# Substitutions in a minibinder for a Kiloniella solute-binding protein

The target was a solute-binding protein family 3/N-terminal domain-containing protein from Kiloniella, possibly a single domain of it.

Target sequence: MPGIFCIVWFCSAFARIVTAEERFSLSGNYVFAIGAEDYPPYEFIENGELTGFHIELIQAVAQKNNLIITFERYPFKRAQQMLRTGKIDAFTYYGWTAEREKDTRYLFGNILHIAKIVYVVPKSRENEIAFTGNLELLRDYRIVTQAGFSYGYEFDNADYLKKYAAPTLNGLKDLLLNGRGDLGIVYLSDFYSAYKDTDILDKFTIIDPPVLERPMYIGFSKKAEKDNISVFFAEKMLEFKATEAYEALYNKYFPTD

Starting binder: MSAFMRESVKAWRKAVAKVRKRGGSRREQRKELVEEFIKIMRELEDDLEDRDRDRDDDDDDDDDDDSDDEADRELEQEYEEFFFLFRQVLR

The two are predicted to dock like this:
């Protein structure tokens, strides 16, 4: 091993080591907030471990591309504040609104799943209300919502509707069963997950077709954006979705589809 | 909605419509659509970098206020209708 080899190797290795470590900021540590509440099958604790379709999807993309993603749980409004101030890199299970886009980057490649928003009505009343897709036909009904939730621009801004916010999904369910609301608007997966192992689900009719289908994203902080991570992740997510590994992951969580 | 999001909706809607009209199995359409979406994302990358460099000057609080509410309403409706079609292909 002559001195020429040592000199060239030492300079090349040192330059590559420094360059590689500096470029590893492109594959460095990123903090993704998740909500403090469990949302099976998407984001939840099972056997003391954070898991779910969103978690496995993000980890599969991250692992394949040498990204280290740290998941941190925060209440919804806290995560929004942290996106705005750049204290986290991203927030999962996050829907687009024009207001939220002011501080959050939404890329179609970063869609985690497309949620269904539905009306639910006590089964005893399923034939009393005509669901035509025209919101104005609902103006005489008391519609129970979950406080702070968004149900799309049209519903959110339909001020002519009689909307009654419940603090929890259980509160929404109780108002409907007690006749203190006429119908509810819910995220379908939340409603199923809450009541699938109870007799409560049988007391409701879930109205088909959905009110709307809404993309739920990895929303990236514009303030914290570094290394083009939002675009990089979106591209790699789309690449992963074209693989057999993605089909296997999807079928693990949604076998009846 | 920003001009970026409006441009994105137009590009993705066109790609979805093209793939659906061509036909084929759902699996074939999905793979073809994923390839088109990756191309769109790569073409948008430079635009995002330019907007990020200008973001501090463009911040906030004064530009959103005027007539954007009605345009935003229309665009959110188109966005929601687009994702109904999107799901038929890219589930």

All structures and binding outcomes here were computed, not measured.

## D72E and F83R

Both substitutions fell in the binder's third helix, where D72 grazed target A98 and F83 rested against target F108, I111 and P215. Predicted binding was greatly reduced, and the candidate could not be placed reliably. Putting charged arginine into a hydrophobic patch was the likelier cause, since D72E merely lengthened an acidic side chain.

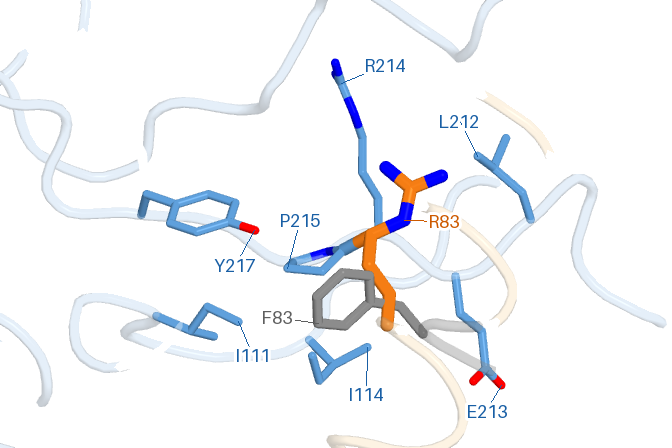
F83R near target I111, I114 and P215, with the old side chain gray, the new one orange and target residues blue. Throughout, dashed lines are the polar contacts of just the one model drawn; only those that persist from model to model count as bonds in the text.

## L48I and R73V

Binder L48, in the second helix, lay against target R105, and R73, in the third, against target Y153. The candidate ranked about the same and was not kept. Isoleucine and valine preserved both contacts, suggesting that other nonpolar shapes could serve there.

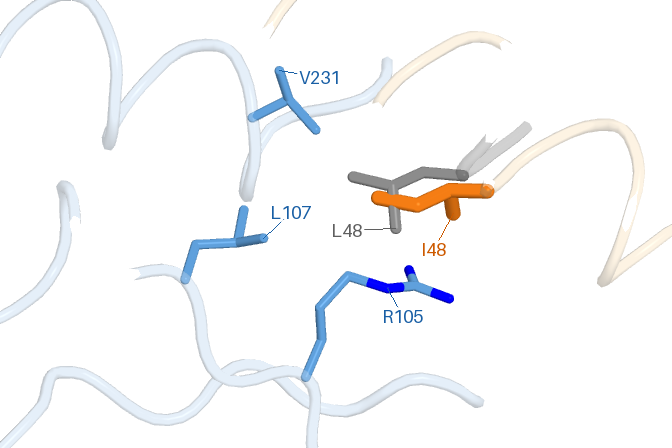
L48I beside target R105, L107 and V231.

## S2I and F83H

S2, in the binder's opening loop, hydrogen-bonded to target E101, while F83 covered the hydrophobic patch. This candidate was expected to be a much weaker binder, and its position was uncertain. Isoleucine cannot make serine's side-chain bond, but a second polar replacement for F83 also pointed to that patch needing a nonpolar partner.

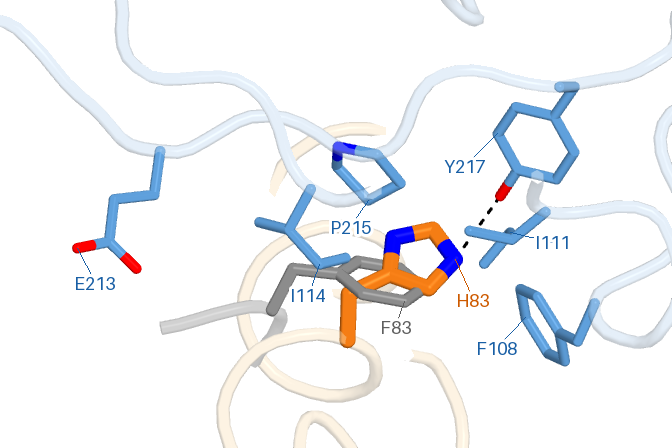
F83H among target F108, I111 and P215.

## S8M and D52Y

S8, in the binder's first helix, touched target F108, and loop residue D52 formed a salt bridge with target R105. The modelled interaction got much weaker, with no dependable placement. Crowding by either larger side chain, or loss of the bridge, might have been responsible.

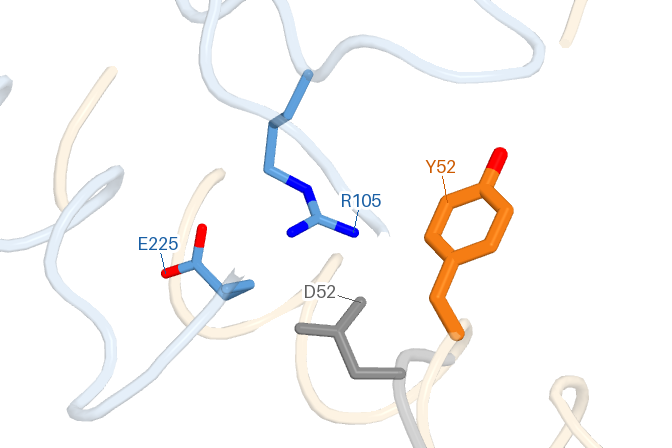
D52Y overlaid on the earlier design's pose, near target R105 and E225.

## S2R and E80A

Binder S2 bonded to target E101, and E80, in the third helix, leaned on target L212. The candidate was predicted to bind worse, and no reliable arrangement emerged. Alanine may have been too short to reach L212, or the serine may have been missed.

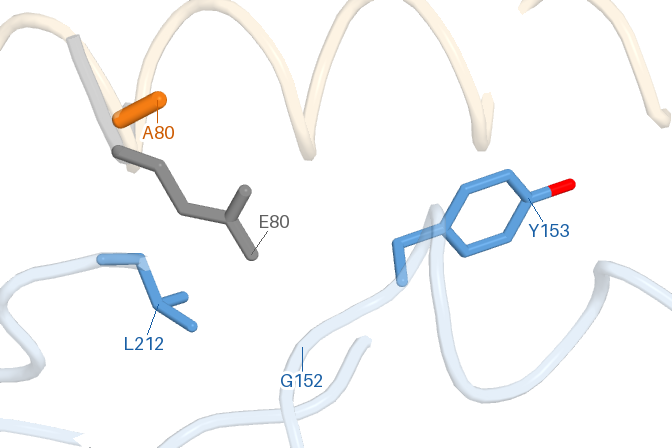
E80A overlaid on the earlier design's pose, near target Y153 and L212.

## F37Y and E49D

In the binder's second helix, F37 sat against target L238 and E49 brushed target N228. Though both substitutions were conservative, the candidate ranked worse and had no trustworthy pose. Tyrosine's hydroxyl may have suited the nonpolar surroundings poorly, and aspartate favors helices less than glutamate does.

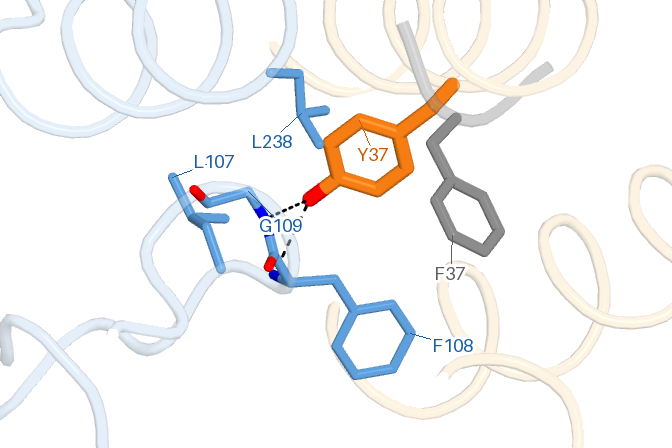
F37Y near target L107, F108 and L238.

## W12D and E76F

W12, in the binder's first helix, contacted target F108. E76, in the third, lay against target W96 and Y153 and hydrogen-bonded to the backbone of A98. Predicted binding was reduced, leaving the placement unclear. One substitution removed an aromatic contact and the other a hydrogen-bonding group, so either could have contributed.

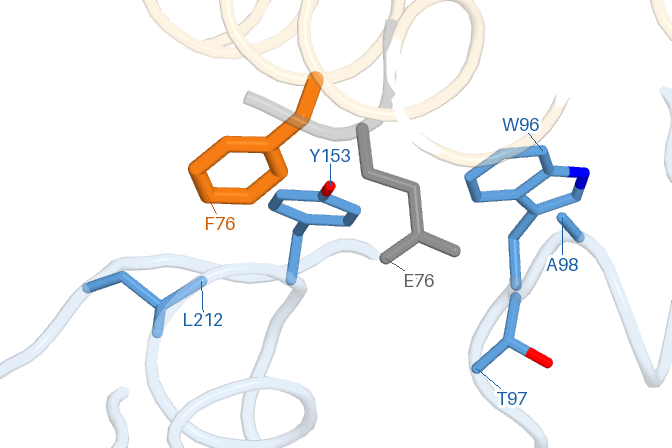
E76F near target W96, A98 and Y153.

## I38A and Y79R

I38, in the binder's second helix, touched target L238 and E239. Y79, in the third, nestled among target W96, F108, P215 and Y217, hydrogen-bonding to the last. The candidate was expected to be a weaker binder and could not be positioned with confidence. Alanine may have left a gap against the target's helix, but the two effects could not be separated.

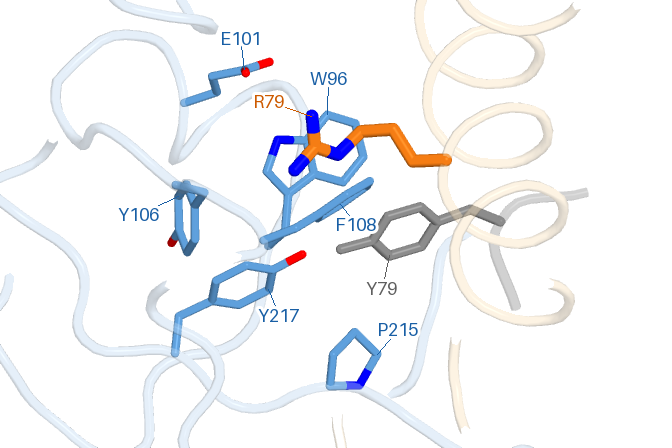
Y79R among target W96, E101, F108 and Y217.

## R55W and R91L

Binder loop residue R55 had no consistent target contact, while the terminal R91 touched and hydrogen-bonded to target Y250. Predicted binding was essentially unchanged, so the starting binder remained the best design so far. W55 only skimmed target K102, and L91 still touched Y250, suggesting that the lost hydrogen bond mattered little.

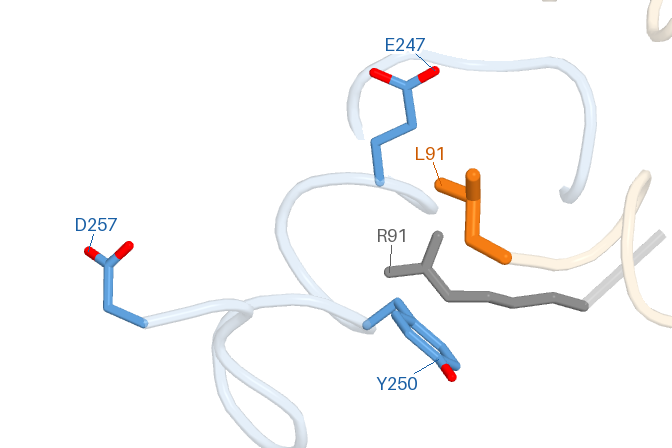
R91L near target E247, Y250 and D257.

## R27F and Y79R

R27, in the binder's second helix, had no regular target partner, and Y79 occupied the site lined by target W96, F108, P215 and Y217. The candidate was predicted to bind better and became the best design so far.

F27 settled against target T243, E244 and E247. R79 kept the W96 and F108 contacts and the hydrogen bond to Y217, adding a salt bridge with target E101 and a hydrogen bond to the backbone of target Y106. Arginine's long stem and charged tip plausibly suited this mixed site. The pose shifted: binder R26 paired with target E247, while the first helix lost contacts with target L107 and F108. Because Y79R had fared worse alongside I38A, its value apparently depended on the accompanying substitution.

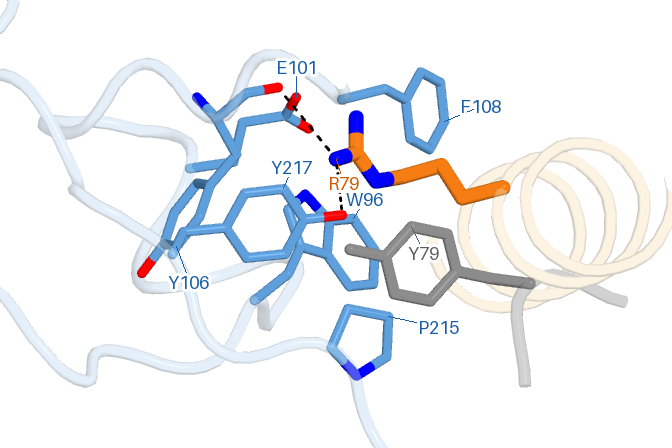
Y79R with target W96, E101, Y106, F108 and Y217.

## R30K and E35K

In the binder's second helix, R30 now lay against target K241 and A242 and hydrogen-bonded to the K241 backbone. E35 had no steady partner. The modelled interaction got stronger, and both substitutions were carried forward. K30 made the same contacts and K35 gained none, so contacts did not explain the gain. Added positive charge may have complemented the target's nearby glutamates.

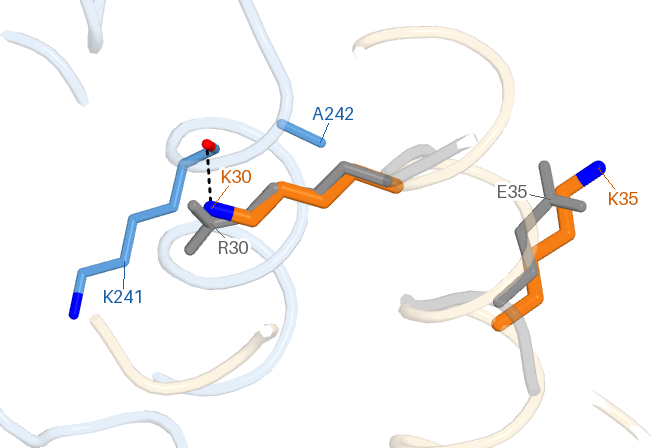
R30K and E35K, with target K241 and A242.

## D52S and L75M

By this stage, binder D52 formed a salt bridge with target K222, and L75, in the third helix, touched target W96. The candidate ranked about level with the best design so far and was set aside. M75 retained the W96 contact, while S52 only grazed target E101. The bridge seemed dispensable, although new contacts from binder E45 and L48 to target F108 may have compensated.

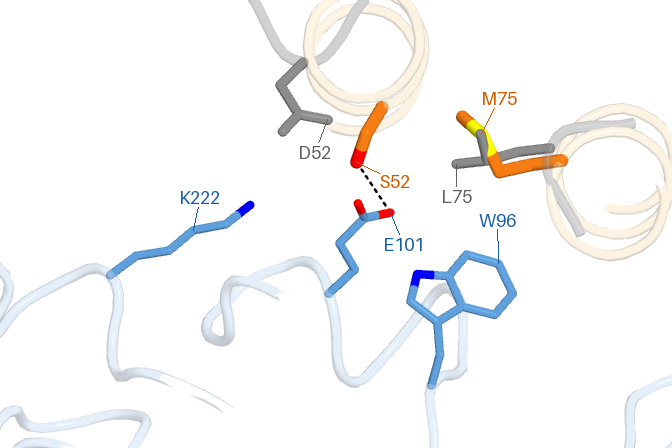
L75M and D52S, with target W96, E101 and K222.

## K31E and R79H

K31, in the binder's second helix, brushed target A242, while R79 reached target W96, E101, Y106, F108 and Y217. Predicted binding fell sharply. E31 still brushed A242, and H79 stayed among the aromatic residues but lost the bonds to E101 and Y106. The pose shifted, and the second helix shed contacts. Shorter, mostly neutral histidine probably could not replace arginine, though the charge reversal at position 31 may also have hurt.

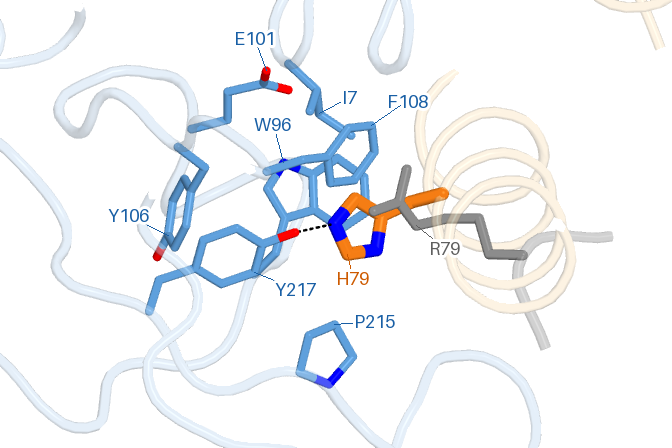
R79H near target W96, E101, Y106 and Y217.

## L48E and F82I

Binder L48 no longer had a consistent target contact, and F82, in the third helix, rested against target F108. The candidate ranked better and became the best design so far. I82 kept the F108 contact, so a ring seemed unnecessary, and E48 found no steady partner. Elsewhere, binder R73 gained a salt bridge with target E154, while binder E49 lost one with target R105 and binder L44 left F108. These exchanges gave no clear reason for the improvement.

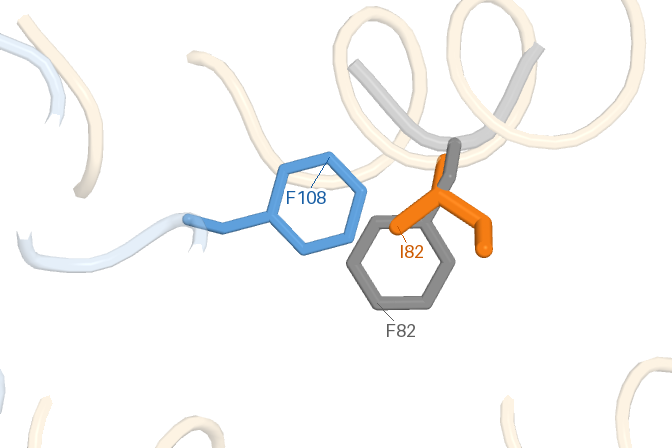
F82I beside target F108.

## M41E and F86M

M41, in the binder's second helix, lay against target F108, while F86, in the third, now lacked a steady partner. The candidate was predicted to bind much worse and was dropped. M86 reached F108, but E41 only skimmed target L107, F108, G109, A234 and L238. A carboxylate in these nonpolar surroundings was the likely penalty, and the bridge between binder R26 and target E247 also disappeared.

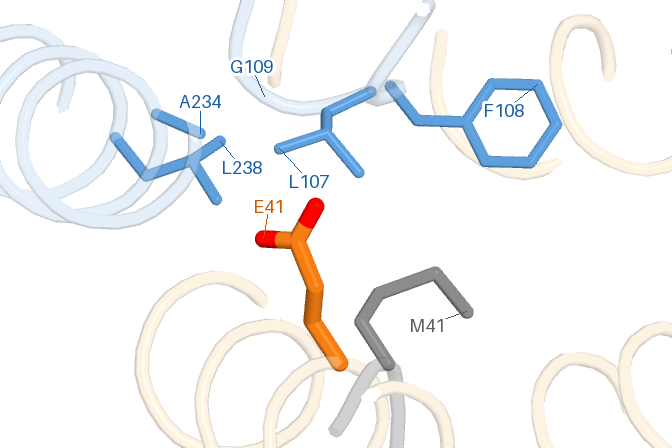
M41E near target L107, F108 and L238.

## The final design

The overall best carried R27F, R30K, E35K, L48E, Y79R and F82I. It ranked far better than the start, with a confidently predicted interface.

Final sequence: MSAFMRESVKAWRKAVAKVRKRGGSRFEQKKELVKEFIKIMRELEDDEEDRDRDRDDDDDDDDDDDSDDEADRELEQEREEIFFLFRQVLR

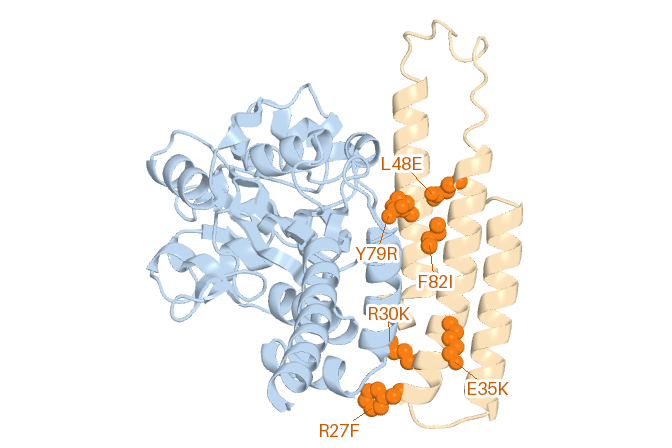
The final complex, with the target pale blue, the binder pale orange and substituted side chains as orange spheres.

## What the target wants

The predictions favored hydrophobic cover for target F108, I111, P215 and L238, supplied by binder V34, F37, M41, I82, F83 and L90. Around it, they favored arginine at binder position 79 to reach target E101, together with phenylalanine at 27 against target T243, E244 and E247. Binder E76 held on to target W96 and Y153, and basic R26, R42 and R73 paired with target E247, E235 and E154.

Substitutions came in pairs, so single-position lessons remain inferences. The predictions argued most strongly against charged or polar residues at binder positions 41 and 83 and histidine at 79, and more tentatively against a hydroxyl at 37 or a shortened side chain at 38.